The target was a TonB-dependent receptor from Flavobacterium columnare, represented by a sequence that may be just one domain of it. Its binding site lay mainly along strands, with some loop residues, and the binder was a 115-residue nanobody (VHH).

Target sequence: MQKIKLFLLLTLFPVTLFAQIEIKGKIIDKNNSPVQLAEVIMLNLDSKAVGTTLTNEEGFFKIKLVSGYYSLKVK

Starting nanobody: QVQLVESGGGLVQAGGSLRLSCAASGFIKDIEDNAWYRQAPGKEREWVAAINGRGGYTKYADSVKGRFTISRDNAKNTVYLQMNSLKPEDTAVYYCYVVGDDQYWGQGTQVTVSA

The predicted pose of the binder on its target:
Amino acid sequence: MQKIKLFLLLTLFPVTLFAQIEIKGKIIDKNNSPVQLAEVIMLNLDSKAVGTTLTNEEGFFKIKLVSGYYSLKVK
Amino acid sequence: QVQLVESGGGLVQAGGSLRLSCAASGFIKDIEDNAWYRQAPGKEREWVAAINGRGGYTKYADSVKGRFTISRDNAKNTVYLQMNSLKPEDTAVYYCYVVGDDQYWGQGTQVTVSA
Repeated sequence: MQKIKLFLLLTLFPVTLFAQIEIKGKIIDKNNSPVQLAEVIMLNLDSKAVGTTLTNEEGFFKIKLVSGYYSLKVK
Repeated sequence: QVQLVESGGGLVQAGGSLRLSCAASGFIKDIEDNAWYRQAPGKEREWVAAINGRGGYTKYADSVKGRFTISRDNAKNTVYLQMNSLKPEDTAVYYCYVVGDDQYWGQGTQVTVSA
């Protein structure tokens, strides 16, 4: 199993009642090499999965979620 | 307004094979990854297989490795899942997934593997 480092970039838009954010990041292994096709799972405060995406060949991921607080699980 | 449409599901005996197809009806900007997920009754949706946008790199869940093959036909804008040596545990609704300028999910196709 690879050790994975995560860089998280969060941008917020002022929107009406249904604010959405785009969460971006990059997954690298212990040698700073990108990890492609890693499953990134977004967990809410109750630790329930609320979104999933995959990293591209440069190790980047992005996902749109409602505005809030999330933790990530990478597989 | 891209539409993802899965096909090829059905009922098959254990040990049998099925080939799932997923066609995207229009342009998806900056396609990065294609994947298949599945969801069995009473379980969370789980990732099964993925292929990068160029088709040169694939990854599989341990439970299907060696039995399932994901592939892509860029000319037809279609992603396939070849499922061999099927087991009753593979019974699920299978969903096509595309990551590009946005995330796209198909409606799902039922696969049922009888003992």

The site combined the target's hydrophobic Leu37 and Leu54 with polar neighbours such as Gln36, Thr52, Asn56 and Glu57. Binding was never measured; all structures and outcomes here were computed predictions. Each mutant was made from the template, the best design up to that point. Numbering is sequential along each chain, not by an antibody scheme, and residues belong to the binder unless assigned to the target.

## Mutant 1

N52H, Y57L and Q103Y were combined. Asn52 had hydrogen-bonded to target Gln36, Tyr57 had rested against target Gln36 and Leu37, and Gln103 had contacted the target's Ile63 and Thr52 backbone. Predicted affinity was lower. No reliable pose emerged, so the loss could not be traced to one substitution.

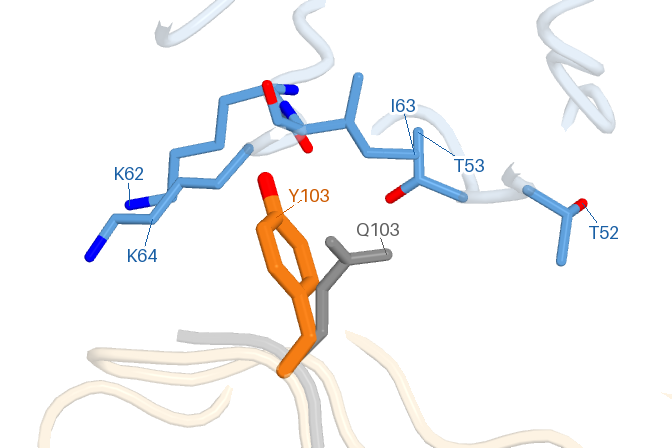
Q103Y overlaid on the template's pose near target Thr52 and Ile63, with the old side chain gray, the new one orange and target residues blue. Here and below, any dashes link polar atoms that lie close in one sampled model; the text follows the consensus of the predictions, so the two can differ.

## Mutant 2

R54K, Y57N and K59V all fell in CDR2. Arg54 had formed a salt bridge with target Glu57, while Tyr57 and Lys59 lay against target Leu37, Lys59 also hydrogen-bonding to its backbone. The mutant was predicted to bind worse. Its placement was uncertain, and the shorter side chains may have left that leucine poorly covered.

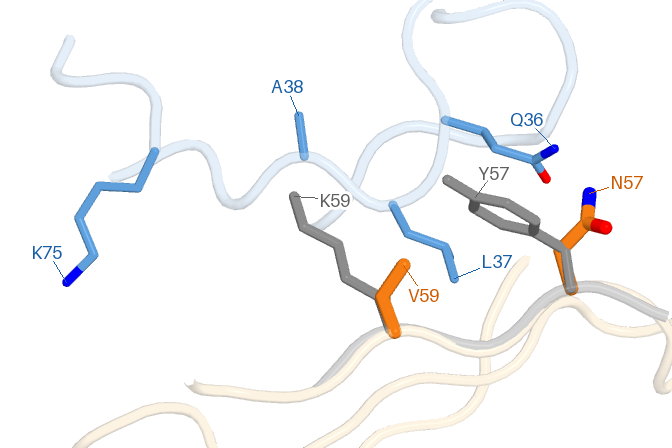
K59V and Y57N superimposed on the template's pose beside target Gln36 and Leu37.

## Mutant 3

A50K and R54H replaced the alanine touching target Leu37 and the arginine paired with target Glu57. Predicted affinity fell, and no clear binding mode remained. A long, charged lysine probably suited the space beside a leucine poorly.

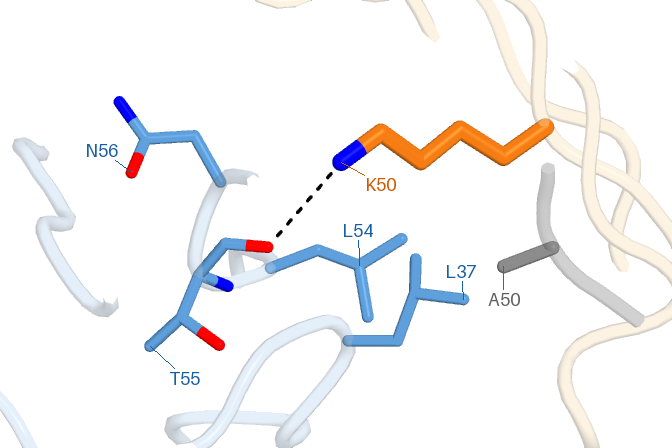
A50K with target Leu37 and Leu54.

## Mutant 4

V99N and G100Y altered CDR3, where Val99 had grazed target Thr53 and Leu54 and the Gly100 backbone had hydrogen-bonded to target Lys62. Predicted affinity was about the same, and the template was kept. Asn99 hydrogen-bonded to the target's Thr53 and Leu54 backbone, but Tyr100 lost the glycine's bond and Glu32 let go of target Asn56. Gains and losses may have cancelled.

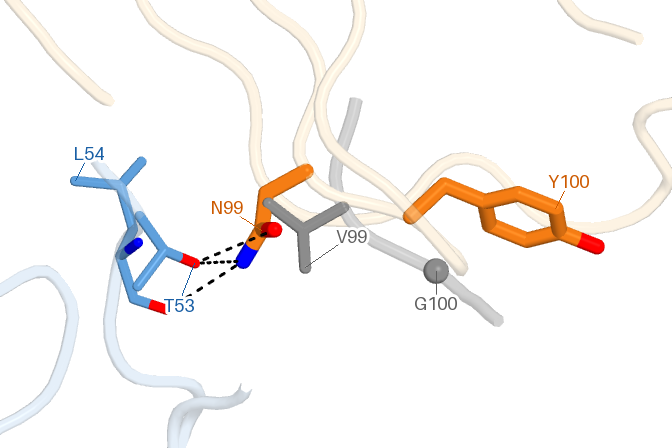
V99N and G100Y near target Thr53 and Leu54.

## Mutant 5

A35D changed an alanine in faint contact with target Leu54, and G100I the glycine bonded to target Lys62. The pair was predicted to bind worse. The complex was poorly defined, though a charge near the leucine was one plausible cost.

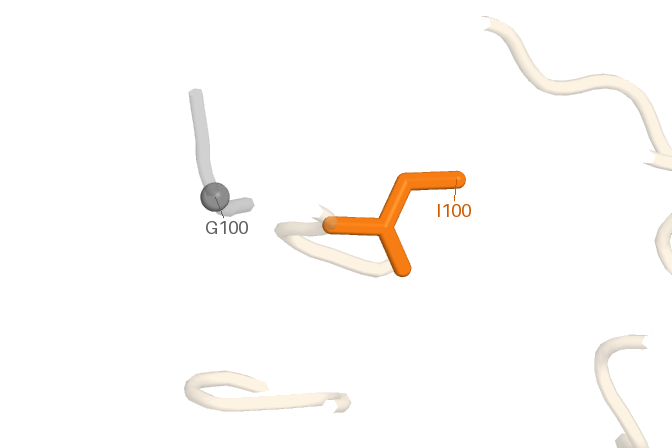
G100I overlaid on the template's pose, with no target residue close enough to draw.

## Mutant 6

Y57H and D102S replaced the ring against target Gln36 and Leu37 and the aspartate paired with target Lys64. Predicted binding hardly moved, and neither was adopted. His57 kept the tyrosine's contacts, while Ser102 made no lasting ones. This suggested that another aromatic ring could serve at 57 and that the salt bridge was dispensable.

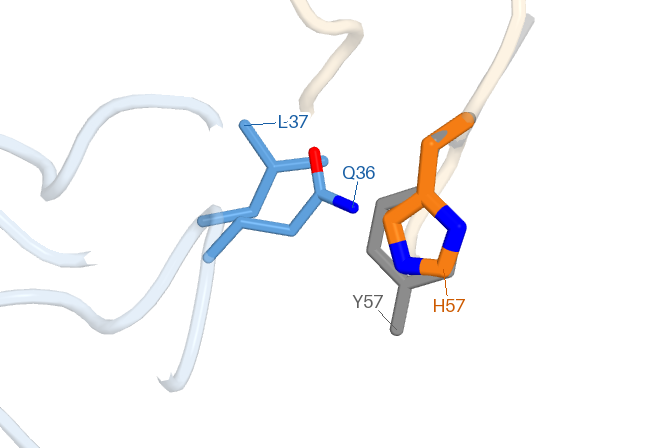
Y57H against target Gln36 and Leu37.

## Mutant 7

K59F and D102Q changed the lysine bonded to the backbone of target Leu37 and the partner of target Lys64. Affinity was predicted to be lower, with no dependable pose. Since Asp102 had already proved replaceable, suspicion fell on Phe59, whose side chain cannot donate that hydrogen bond.

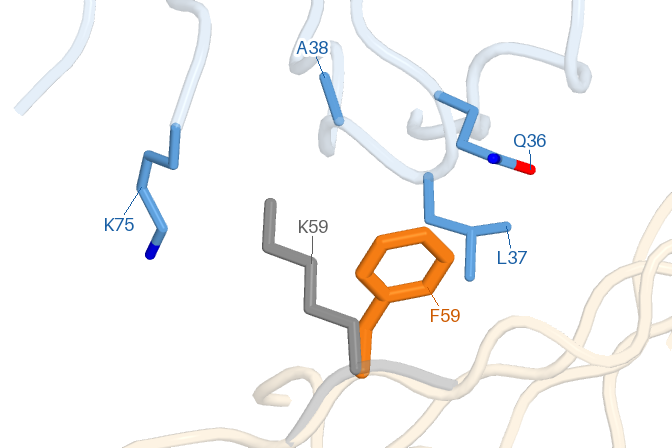
K59F placed on the template's pose near target Leu37 and Ala38.

## Mutant 8

T58I, Y97G and V99E came together. Tyr97 had lain against target Thr53 and Leu54, hydrogen-bonding to the target's Thr53 and Thr52 backbone, whereas Thr58 and Val99 only skimmed the site. The mutant was predicted to bind worse and could not be placed reliably. Removing the tyrosine side chain may have weakened the interface or the nanobody's own fold.

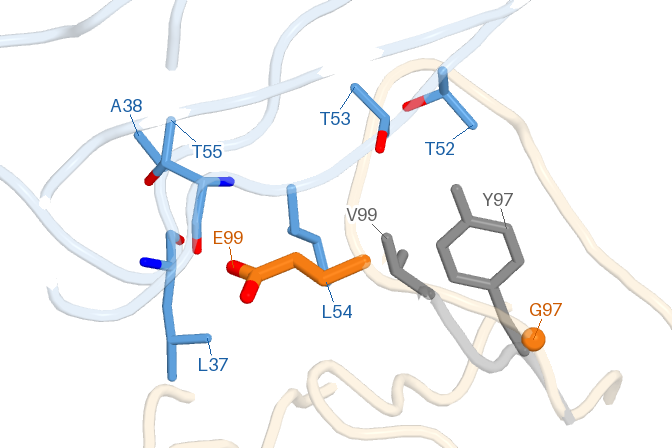
Y97G and V99E overlaid on the template's pose by target Thr52, Thr53 and Leu54.

## Mutant 9

A50D and V99I replaced the alanine against target Leu37 and the valine near target Thr53 and Leu54. Predicted affinity dropped. No convincing complex formed, possibly because burying a carboxylate against leucine is costly.

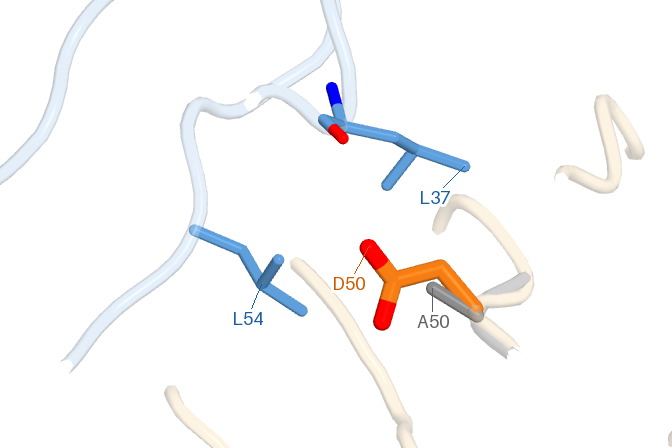
A50D superimposed on the template's pose beside target Leu37 and Leu54.

## Mutant 10

N52L, K59F and V99L changed the hydrogen-bond partners of target Gln36 and Leu37, along with the lightly engaged Val99. Binding was predicted to be worse, and the pose was unresolved. Phe59 was shared with mutant 7, which made it a suspect without isolating it.

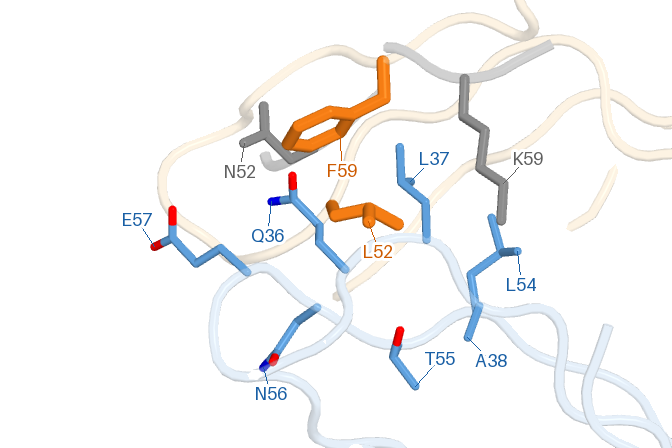
N52L and K59F with target Gln36, Leu37 and Asn56.

## Mutant 11

R54K and Q103I replaced the arginine paired with target Glu57 and the glutamine contacting target Thr52 and Ile63. Predicted affinity was essentially unchanged, so the starting design remained the template. Lys54 preserved the salt bridge and Ile103 settled against target Thr53 and Ile63, although Asp102 lost its pairing with target Lys64. The new packing perhaps offset the lost polar contacts.

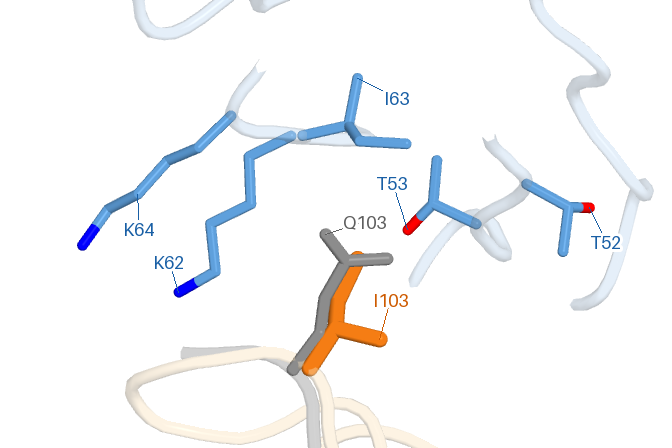
Q103I beside target Thr53 and Ile63.

## Mutant 12

D33W and Q103E changed a CDR1 aspartate lying against target Leu37 and Leu54 and the glutamine bonded to the backbone of target Thr52. This mutant was predicted to bind far better and became the template. Trp33 covered the same leucines, and framework Trp47 now reached target Leu54. Glu103 had no stable contact, and Tyr37 and Tyr97 lost hydrogen bonds to the target's Thr52 and Thr53, respectively. Exchanging a charge for a broad aromatic surface over the leucines was the likeliest benefit, though neither substitution was tested alone.

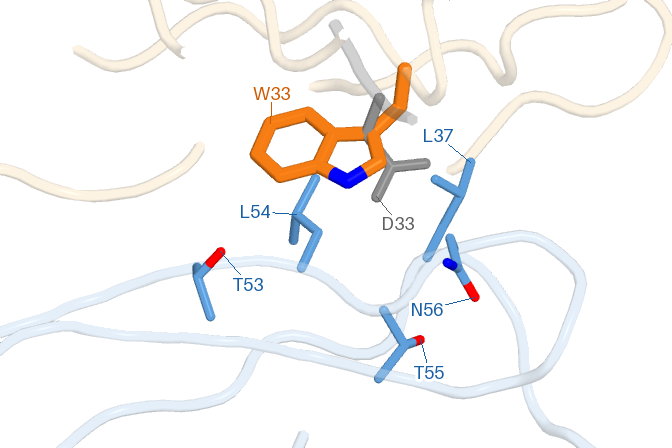
D33W against target Leu37, Leu54 and Asn56.

## Mutant 13

T58D and V99E introduced acids where Thr58 had brushed target Leu37 and Val99 no longer held a steady contact. Predicted affinity was higher, and both were carried forward. Asp58 stayed peripheral, and Glu99 only just reached target Lys62. Charge attraction may have helped, but these slight contacts did not explain the gain.

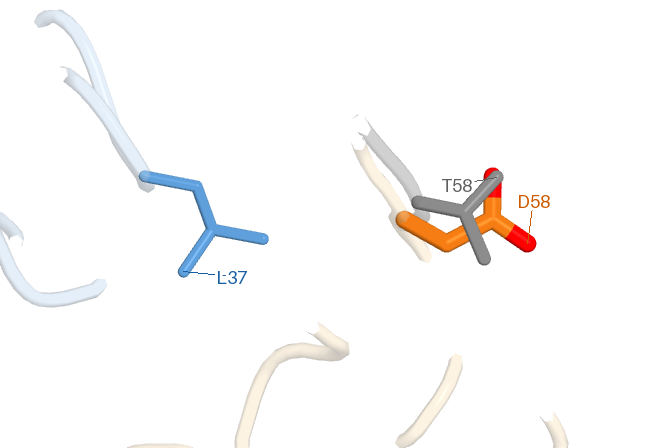
T58D near target Leu37.

## Mutant 14

N52L, R54K and G55S reshaped CDR2. In this template Asn52 hydrogen-bonded to target Gln36 and Glu57, Arg54 formed a salt bridge with that glutamate, and Gly55 had no regular partner. The result was predicted to bind better and became the template. Leu52 nestled among target Gln36, Leu37, Asn56 and Glu57, while Lys54 and Ser55 merely grazed the glutamate. Broader packing may have outweighed the lost polar bonds. N52L had also appeared in mutant 10, where its companions or the earlier template could have masked any benefit.

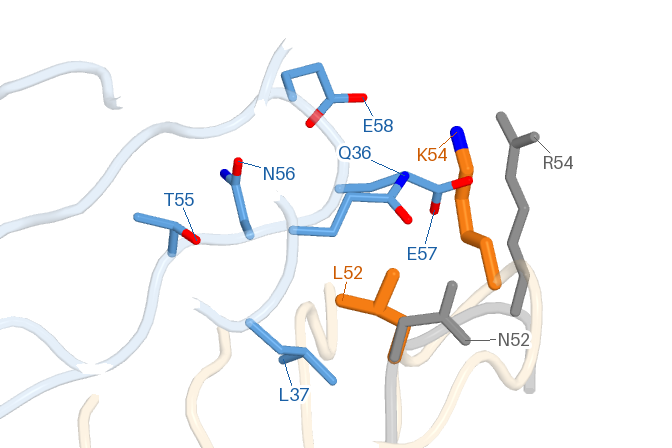
N52L and R54K with target Gln36, Leu37, Asn56 and Glu57.

## Mutant 15

E32L replaced the glutamate hydrogen-bonded to target Asn56, and L52W the leucine set between target Gln36, Leu37, Asn56 and Glu57. Predicted affinity was far lower, and no trustworthy pose remained. Leu32 could not supply the side-chain hydrogen bond, and tryptophan may have been too bulky at 52.

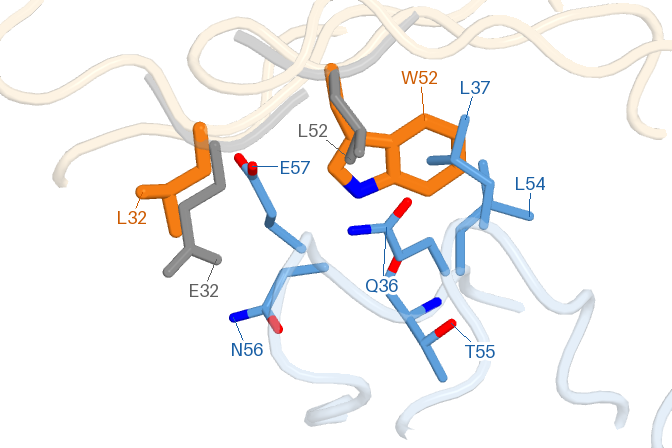
L52W and E32L overlaid on the template's pose near target Leu37 and Asn56.

## Mutant 16

E32D and L52F changed the same residues, both of which had touched target Asn56. The mutant was predicted to bind worse. Asp32 kept the hydrogen bond but lost its packing, Phe52 met the same partners as leucine, and Ser55 gained a hydrogen bond to target Glu57. Either the shorter acid or the rigid ring may have fitted less well.

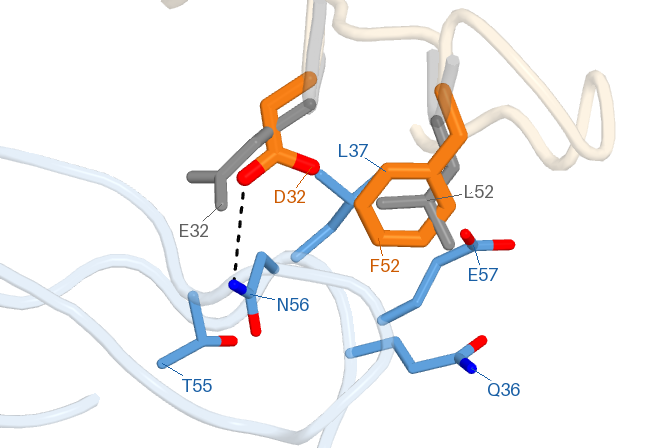
L52F and E32D beside target Gln36, Leu37, Asn56 and Glu57.

## Mutant 17

L52M, K54N and S55H replaced the closely packed Leu52 and the residues skimming target Glu57. Predicted affinity fell sharply. With no well-defined complex, contacts could not explain the result, although the substitutions may have disturbed the shape of CDR2.

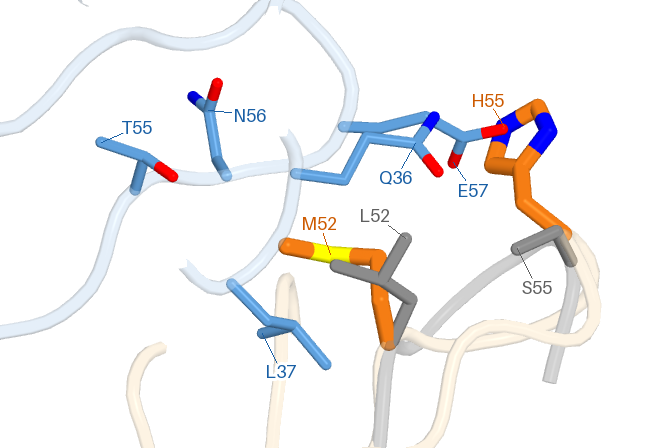
L52M and S55H placed on the template's pose near target Asn56 and Glu57.

## Mutant 18

A50V enlarged the alanine against target Leu37, and E99D shortened the glutamate near target Lys62. The mutant was predicted to bind far worse. Val50 touched target Leu37 and Leu54, and new salt bridges joined Asp99 to target Lys62 and Lys54 to target Glu58. However, Trp33 lost target Leu37 and Tyr57 lost target Gln36. Valine may have wedged these rings away, at a cost the salt bridges did not repay.

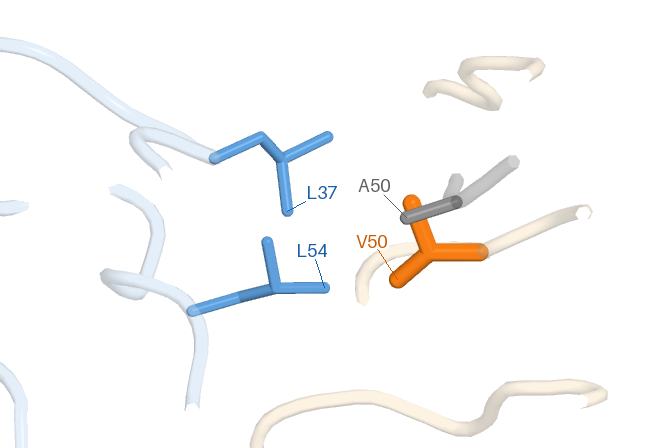
A50V against target Leu37 and Leu54.

## The final design

Mutant 14 was the best overall and was predicted to bind far better than the start, with a confidently modelled interface. It carried D33W, N52L, R54K, G55S, T58D, V99E and Q103E.

Final sequence: QVQLVESGGGLVQAGGSLRLSCAASGFIKDIEWNAWYRQAPGKEREWVAAILGKSGYDKYADSVKGRFTISRDNAKNTVYLQMNSLKPEDTAVYYCYVEGDDEYWGQGTQVTVSA

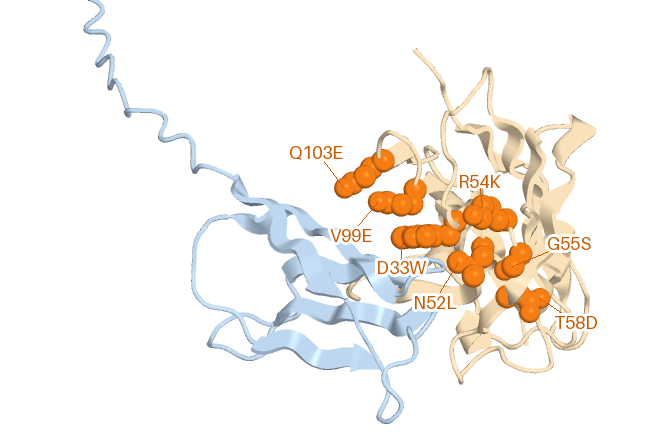
The final complex, with the target pale blue, the binder pale orange and side chains that differ from the start as orange spheres.

The predictions favored close, largely hydrophobic coverage of target Leu37 and Leu54 by CDR1, CDR2 and framework Trp47. That meant a large aromatic at 33, a small alanine at 50, leucine at 52 and a ring, tyrosine or histidine, at 57. Around this core, Glu32 hydrogen-bonded to target Asn56 and Lys59 to the backbone of target Leu37. CDR3 contacts and salt bridges appeared less important, as neither featured among the final design's main contacts.

Every mutant combined substitutions, so individual preferences remained inferences. With that caution, the predictions argued against charge or extra bulk at 50, aromatic rings at 52, non-aromatic residues at 57, hydrophobic replacements for Lys59, and shortening or removing the acid at 32. They also argued against gaining salt bridges at the expense of packing over the target's leucines.